The target is an ACT domain-containing protein from Archaea, and the sequence used may be a single domain of it.

Target sequence: MMEIVSVFIQNMPGRLSQIMRELERFAIHGFSISDAGDFGIVQLCVEEPRAAMERLKQHDLIAHLTPALGIGKGDMNTVIEAFEEAGINIDEAIYAAIIDGEPMAVLKVSDTEHALDVLESTGITYR

Its binding site combines a helix, a strand with accessible backbone, and nearby loops. The binder is an 89-residue minibinder that meets this surface with its first and fourth helices.

Starting binder: SEELLEFIEEIERIINKFQKGKISAEEQYNKLRKVYKKLEKTGDDSKKAKLLKKQLKKYIKALKDEKGNKKIIKEGALLMMTMVEIINN

Predicted starting complex, target first:
Amino acid sequence: MMEIVSVFIQNMPGRLSQIMRELERFAIHGFSISDAGDFGIVQLCVEEPRAAMERLKQHDLIAHLTPALGIGKGDMNTVIEAFEEAGINIDEAIYAAIIDGEPMAVLKVSDTEHALDVLESTGITYR
Amino acid sequence: SEELLEFIEEIERIINKFQKGKISAEEQYNKLRKVYKKLEKTGDDSKKAKLLKKQLKKYIKALKDEKGNKKIIKEGALLMMTMVEIINN
Repeated sequence: MMEIVSVFIQNMPGRLSQIMRELERFAIHGFSISDAGDFGIVQLCVEEPRAAMERLKQHDLIAHLTPALGIGKGDMNTVIEAFEEAGINIDEAIYAAIIDGEPMAVLKVSDTEHALDVLESTGITYR
Repeated sequence: SEELLEFIEEIERIINKFQKGKISAEEQYNKLRKVYKKLEKTGDDSKKAKLLKKQLKKYIKALKDEKGNKKIIKEGALLMMTMVEIINN
């Protein structure tokens, strides 16, 4: 299981620039940006996610760690089908992360424990 | 540059909406073409801007050609790799 940084910020241009200024010294592996009503959510796959979260909090950003699953891009179709059959929703995703030079998707799912059971039954490697 | 980061933000938001089924493939294509035109108009000749324009153009072309998901997935991954490299440097 991986941890990603979820950052809640007012929906306005320049959200990524604001976050990247604070995380200048952290390596970013991937990101996604979505809207949640009046706020935007920036999901970050980053080295040292707890330290990154604390840095953002020190600068008055609302941030927390979210558990997530790293799946190799070649396995994504199989994983999507298995989760659909099991009734597991993919709530958020970073569809194009680069982790250790490997293209991956990083998934936030509705039922983490169930998703792990499904992945283990398929034999798919996950992070 | 902060200007390139704003383009990267907009590109990712459009792709993410498509991947979530919130906009159609045609809407994604049209929106990304508009972003590409704005990026061209900046006149930014930096190495980073040239790489972003190149990879965005390849992704847009893959969407237009409709030659199957493999090419769209490949060019999308390369575009994201380019955007991440720009963010990290």

Every structure and outcome here is a model's prediction, not an experimental finding. Each swap is made in the binder and judged against the current lead, the best design so far.

### Mutant 1

Binder Glu9, in helix 1, hydrogen-bonds to the backbone of target Gly14, Arg15 and Leu16 and forms a salt bridge with Arg15. Is Glu9→Leu predicted to weaken or strengthen binding?

Result: Weaken. No reliable bound arrangement emerges, plausibly because leucine cannot make glutamate's polar interactions.

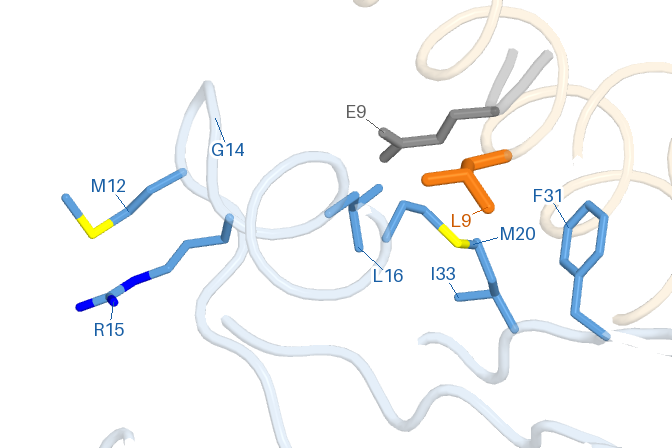
Glu9→Leu, old side chain gray and new orange, with target residues including Gly14, Arg15 and Leu16 in blue. Only one of the repeated predictions is pictured each time, with dashes for its possible hydrogen bonds; the text follows the consensus of the predictions, so the two can differ.

### Mutant 2

Binder Met81, in helix 4, rests against target Ile98. What verdict describes the predicted binding consequence of Met81→Ile?

Result: Decline. The binder's placement becomes uncertain. Isoleucine is also hydrophobic, but it branches near the backbone and may lack the reach.

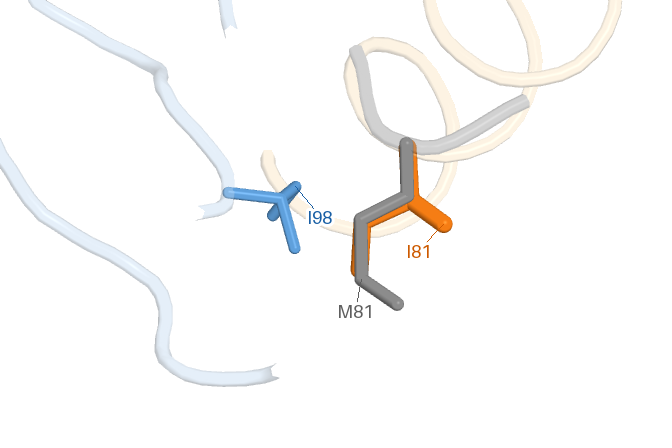
Met81→Ile beside target Ile98.

### Mutant 3

Binder Met80, in helix 4, touches target Phe31 and Ala96. If the current lead acquires Met80→Phe, which way does predicted binding move?

Result: Probably nowhere. The ring keeps only the Ala96 contact, while binder Glu2 gains a hydrogen bond to target Ser17 and binder Leu5 meets target Met20. Gains and losses may cancel, and the swap is not kept.

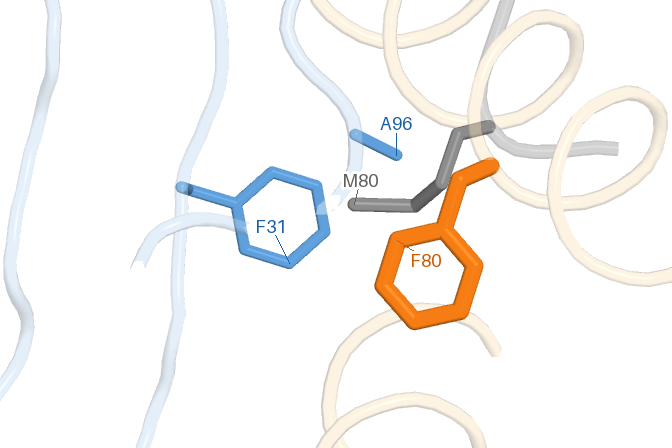
Met80→Phe beside target Phe31 and Ala96.

### Mutant 4

Binder Asn16, in helix 1, hydrogen-bonds to the strand backbone at target Ile33. What would you anticipate from Asn16→Thr?

Result: A decline in predicted binding, with no dependable docking. Threonine's hydroxyl may not reach as far as the amide does.

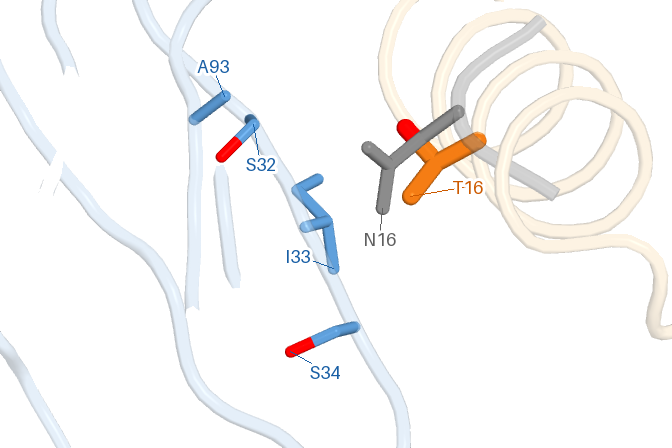
Asn16→Thr near target Ser32, Ile33 and Ser34.

### Mutant 5

Binder Met80 still lies against target Phe31 and Ala96. Is Met80→Gln predicted to bind better than, worse than, or the same as the current lead?

Result: Better, and the swap is kept. Gln80 retains the Ala96 contact. Binder Arg13 gains a hydrogen bond to target Asn11, and binder Asn16 settles against target Ile33 and Ser34. However, binder Glu9 loses its salt bridge, and binder Glu12 its hydrogen bond to target Ile33. A flexible, neutral amide may let the interface seat more favorably overall.

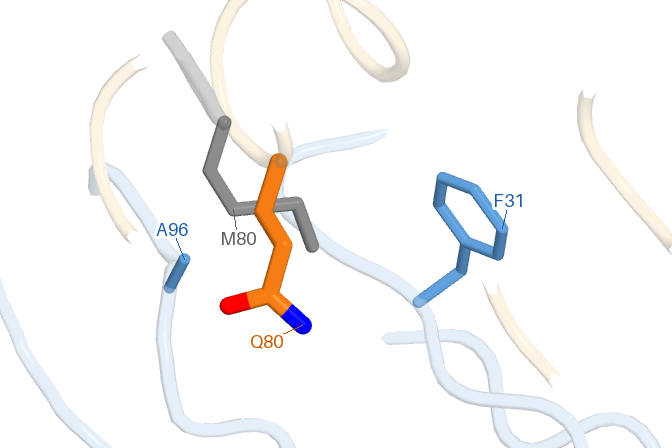
Met80→Gln with target Phe31 and Ala96.

### Mutant 6

Binder Lys74, in helix 4, has no lasting contact with the target. True or false: Lys74→Ser changes predicted binding very little.

Result: False; it improves, and the swap stays. Serine makes no lasting contact either, but binder Met81 now also reaches target Ala96 and Ala97, suggesting an indirect effect.

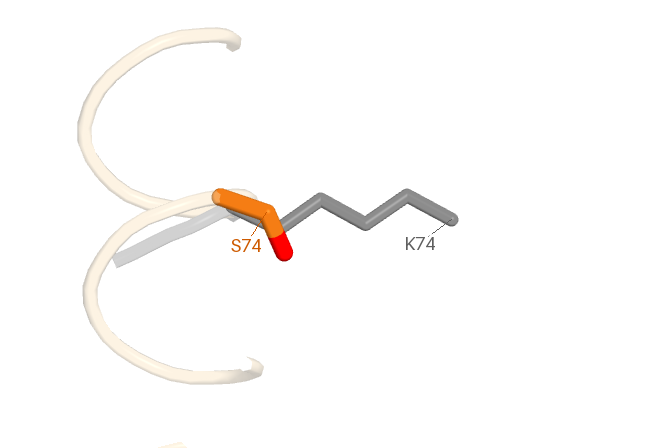
Lys74→Ser, with no target residue close enough to draw.

### Mutant 7

Binder Gln80 sits against target Ala96. Does Gln80→Trp weaken or strengthen modelled binding?

Result: Weakens it greatly, leaving no trustworthy complex. Since phenylalanine is tolerated here in the starting design, tryptophan's larger ring system may exceed the available room.

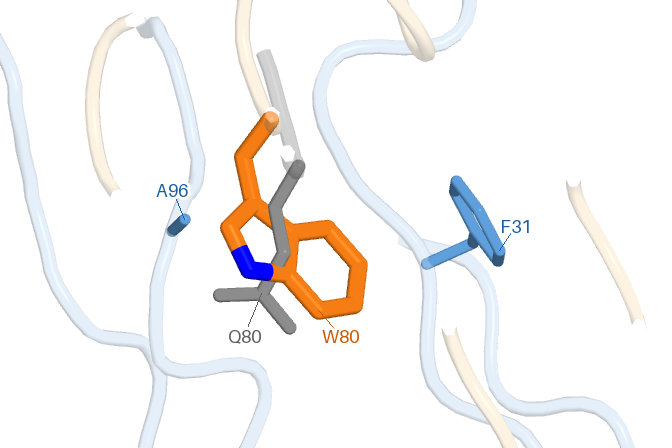
Gln80→Trp near target Phe31 and Ala96.

### Mutant 8

Binder Ile8, in helix 1, contacts target Phe31. What is the expected effect of Ile8→Phe on binding?

Result: Decline, and a large one. The binder cannot be placed reliably, perhaps because a rigid ring crowds a spot that fits isoleucine.

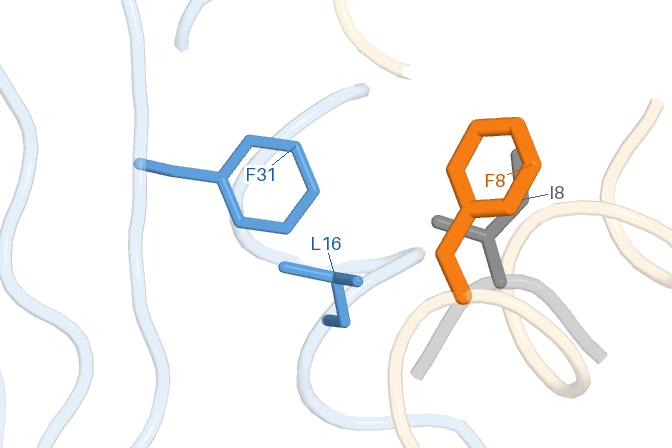
Ile8→Phe beside target Leu16 and Phe31.

### Mutant 9

Binder Leu5, in helix 1, lies against Ser17 and Met20 of the target helix. Which way would predicted binding move with Leu5→Thr?

Result: Downward, most likely. Threonine touches target Leu16 and Ser17 but misses Met20. Binder Met83 and Ile87 also lose target Phe31 and Ile28, respectively, so the smaller, polar residue seems to loosen the shared hydrophobic patch.

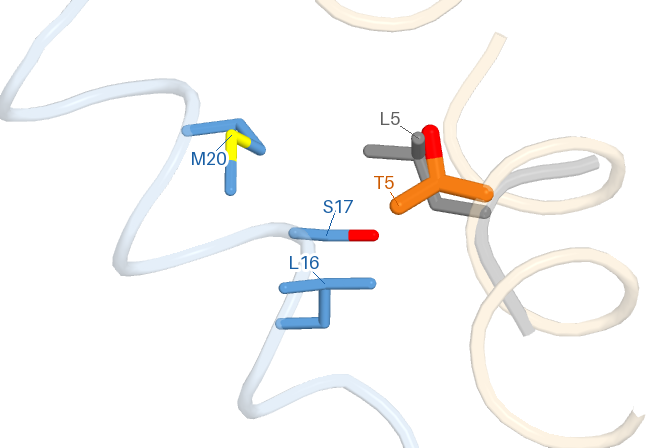
Leu5→Thr with target Leu16, Ser17 and Met20.

### Mutant 10

Binder Glu6, in helix 1, touches target Pro13 and hydrogen-bonds to the backbone of target Gly14. What would you expect from Glu6→Asp?

Result: An improvement in predicted binding, carried forward. Aspartate keeps both contacts, binder Glu2 meets target Gly14, and binder Leu5 and Ile8 meet target Leu16. The shorter side chain may draw helix 1 closer.

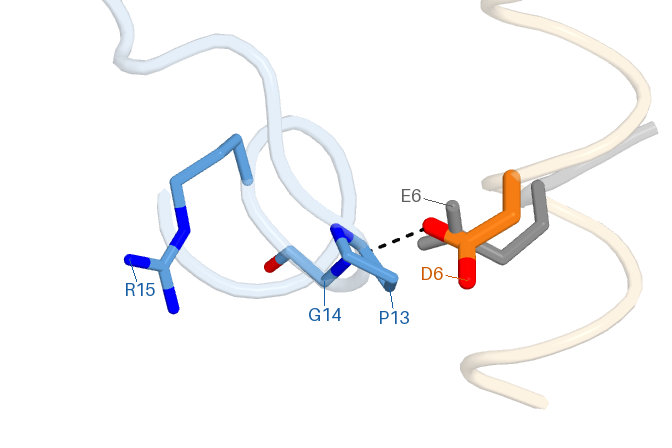
Glu6→Asp beside target Pro13, Gly14 and Arg15.

### Mutant 11

Binder Gln80 touches Ala96 in a target loop. Is modelled binding better, worse or the same with Gln80→Asp?

Result: Far worse, with no convincing bound position. A short, charged side chain is probably costly against this nonpolar surface, and aspartate also favors helices less.

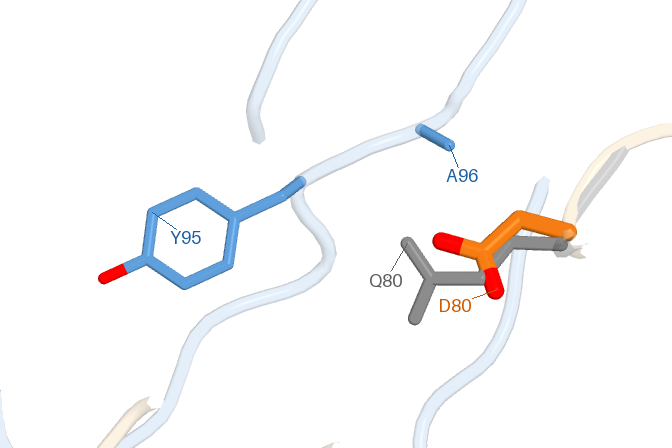
Gln80→Asp laid onto the earlier design's pose, near target Tyr95 and Ala96.

### Mutant 12

Binder Ile8 now contacts target Leu16 and Phe31. True or false: Ile8→Lys leaves predicted binding nearly unchanged.

Result: False; it deteriorates sharply, and the docking becomes uncertain. Lysine likely buries a charge where a compact hydrocarbon fits.

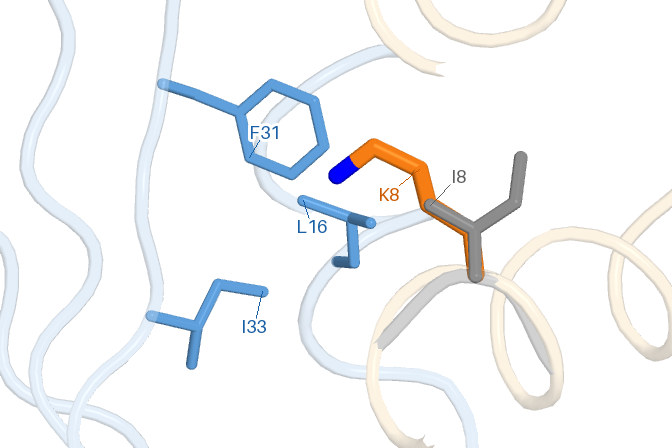
Ile8→Lys laid onto the earlier design's pose, near target Leu16, Phe31 and Ile33.

### Mutant 13

In the current lead, binder Glu9 rests on target Leu16 and Ile33. Does Glu9→Ile weaken or strengthen computed binding?

Result: Weakens it greatly. Isoleucine keeps both contacts, although binder Lys17 no longer lies against target Asp35. The contacts hardly explain so large a drop. Since leucine also fares poorly, glutamate's charge near target Arg15 may matter.

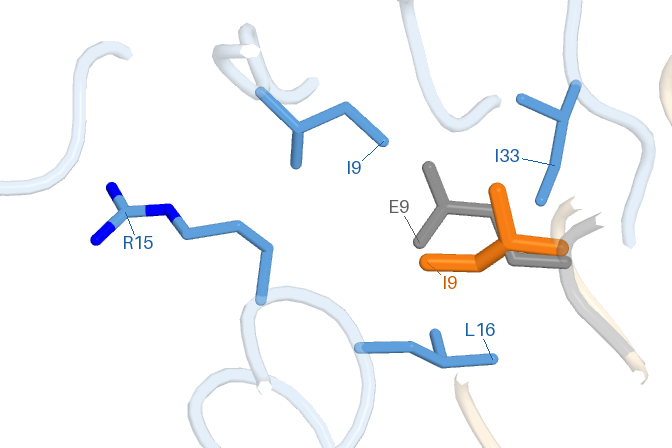
Glu9→Ile near target Arg15, Leu16 and Ile33.

### Mutant 14

Binder Glu12, in helix 1, lies along target Phe31, Ser32 and Ile33. Which word sums up predicted binding after Glu12→Pro?

Result: Decline, a steep one. No reliable complex emerges. Proline lacks a backbone amide hydrogen and probably distorts the helix where it meets the strand.

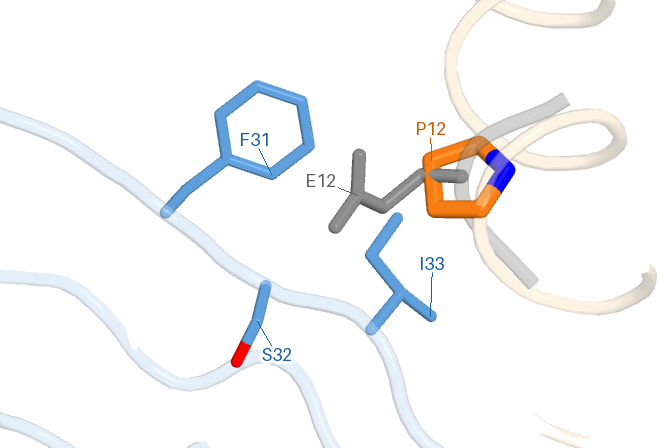
Glu12→Pro beside target Phe31, Ser32 and Ile33.

### Mutant 15

In helix 4, binder Ala77 only grazes target Ala96, while binder Met81 contacts target Ala96, Ala97 and Ile98. If the current lead acquires both Ala77→Leu and Met81→Phe, where does predicted binding go?

Result: Upward, most likely, and both are kept. Leu77 reaches target Tyr95 and Phe81 retains methionine's partners, though binder Gln80 leaves target Ala96. Larger hydrophobic side chains may cover this region better, but neither swap can be credited alone.

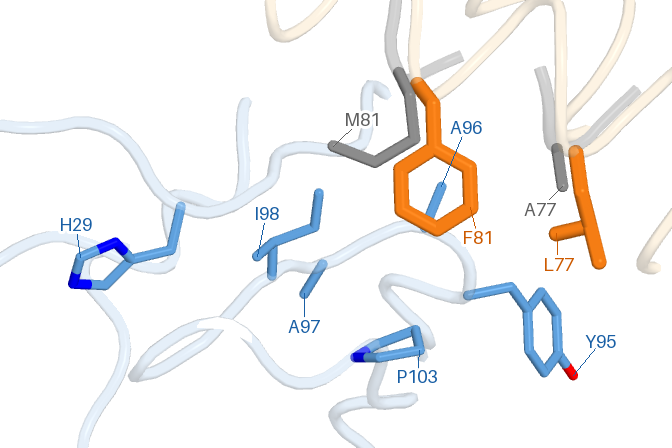
Ala77→Leu and Met81→Phe near target Tyr95, Ala96, Ala97 and Ile98.

### Mutant 16

Binder Glu12 still spans target Phe31, Ser32 and Ile33. What would you anticipate if you tried Glu12→Thr?

Result: A large decline in predicted binding. Threonine keeps those partners, and binder Phe81 gains target Lys73 and Pro103. Yet binder Asp6 and Asn88 stop resting against target Pro13 and Ile28, respectively. A short, branched residue may shift how the whole binder sits.

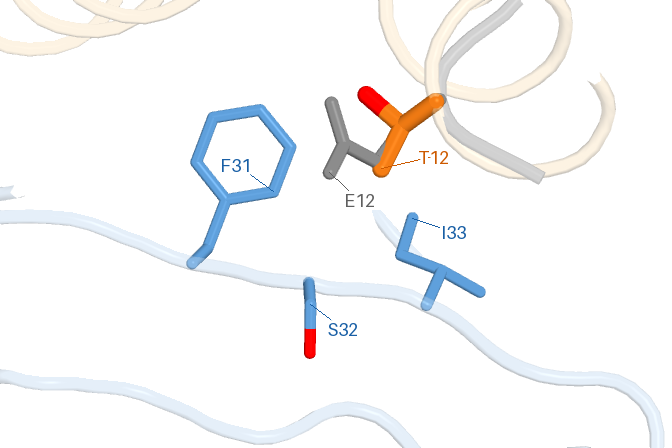
Glu12→Thr with target Phe31, Ser32 and Ile33.

### Mutant 17

Binder Asn88, in the terminal loop, touches target Ile28 and hydrogen-bonds to its backbone. Is Asn88→Gln better, worse or the same for predicted binding?

Result: About the same, so Asn88 stays. Glutamine preserves both interactions, suggesting that the loop accommodates either amide.

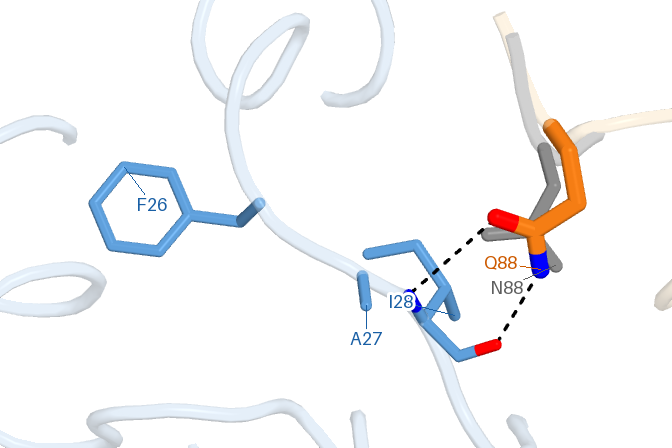
Asn88→Gln beside target Phe26, Ala27 and Ile28.

### Mutant 18

Binder Asp6 engages target Pro13 and the Gly14 backbone, while binder Glu12 lies along target Phe31 to Ile33. True or false: Asp6→Asn together with Glu12→Asp barely alters predicted binding.

Result: False; it deteriorates greatly. Asn6 only brushes target Gly14 and Ser17, while Asp12 touches target Phe31 and hydrogen-bonds to the Ile33 backbone. Binder Glu9 and Asn16 gain hydrogen bonds, but binder Asn16 and Lys17 lose packing along target Ile33 to Asp35. Poorer seating may outweigh the new bonds, though the two swaps' effects cannot be separated.

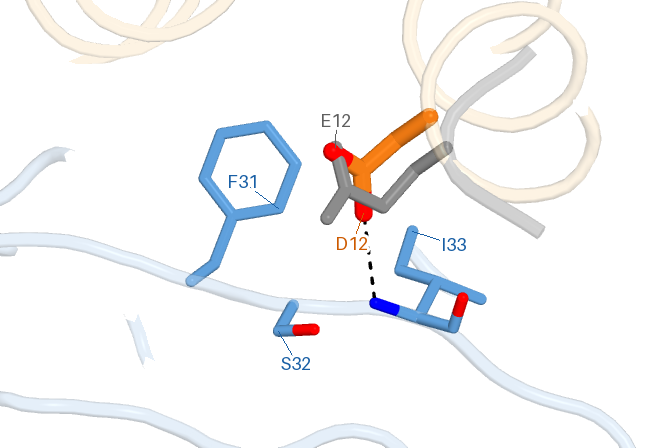
Glu12→Asp near target Phe31, Ser32 and Ile33.

### The final design

The best design overall is mutant 15, which carries Glu6→Asp, Lys74→Ser, Ala77→Leu, Met80→Gln and Met81→Phe. It is predicted to bind far better than the start, with a confidently modelled interface.

Final binder: SEELLDFIEEIERIINKFQKGKISAEEQYNKLRKVYKKLEKTGDDSKKAKLLKKQLKKYIKALKDEKGNKKIISEGLLLQFTMVEIINN

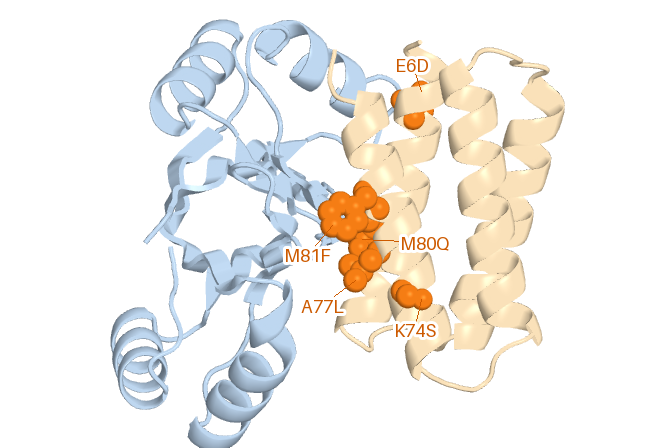
The whole final complex, target pale blue and binder pale orange, with side chains that differ from the start as orange spheres.

### What this target wants

The predictions favor a hydrophobic center, with binder Leu5, Ile8, Met83, Val84 and Ile87 covering the patch around target Leu16, Met20 and Phe31. Beside it, they favor the large nonpolar pair of binder Leu77 and Phe81 against target Tyr95 to Ile98, with neutral glutamine at binder position 80 and serine at 74.

Polar side chains complete the modelled interface. Binder Asp6 and Asn88 hydrogen-bond to target loop backbone, while binder Glu9, Glu12 and Asn16 lie against the strand around target Ile33. Binder Arg13 and Lys17 pair with target Asp35, and binder Lys20 with target Glu92, though no swap tests these salt bridges.

In the binder, the predictions disfavor threonine at 5 or 16, a ring or a positive charge at 8, branched hydrocarbons at 9, proline or threonine at 12, very bulky or acidic residues at 80, and isoleucine at 81.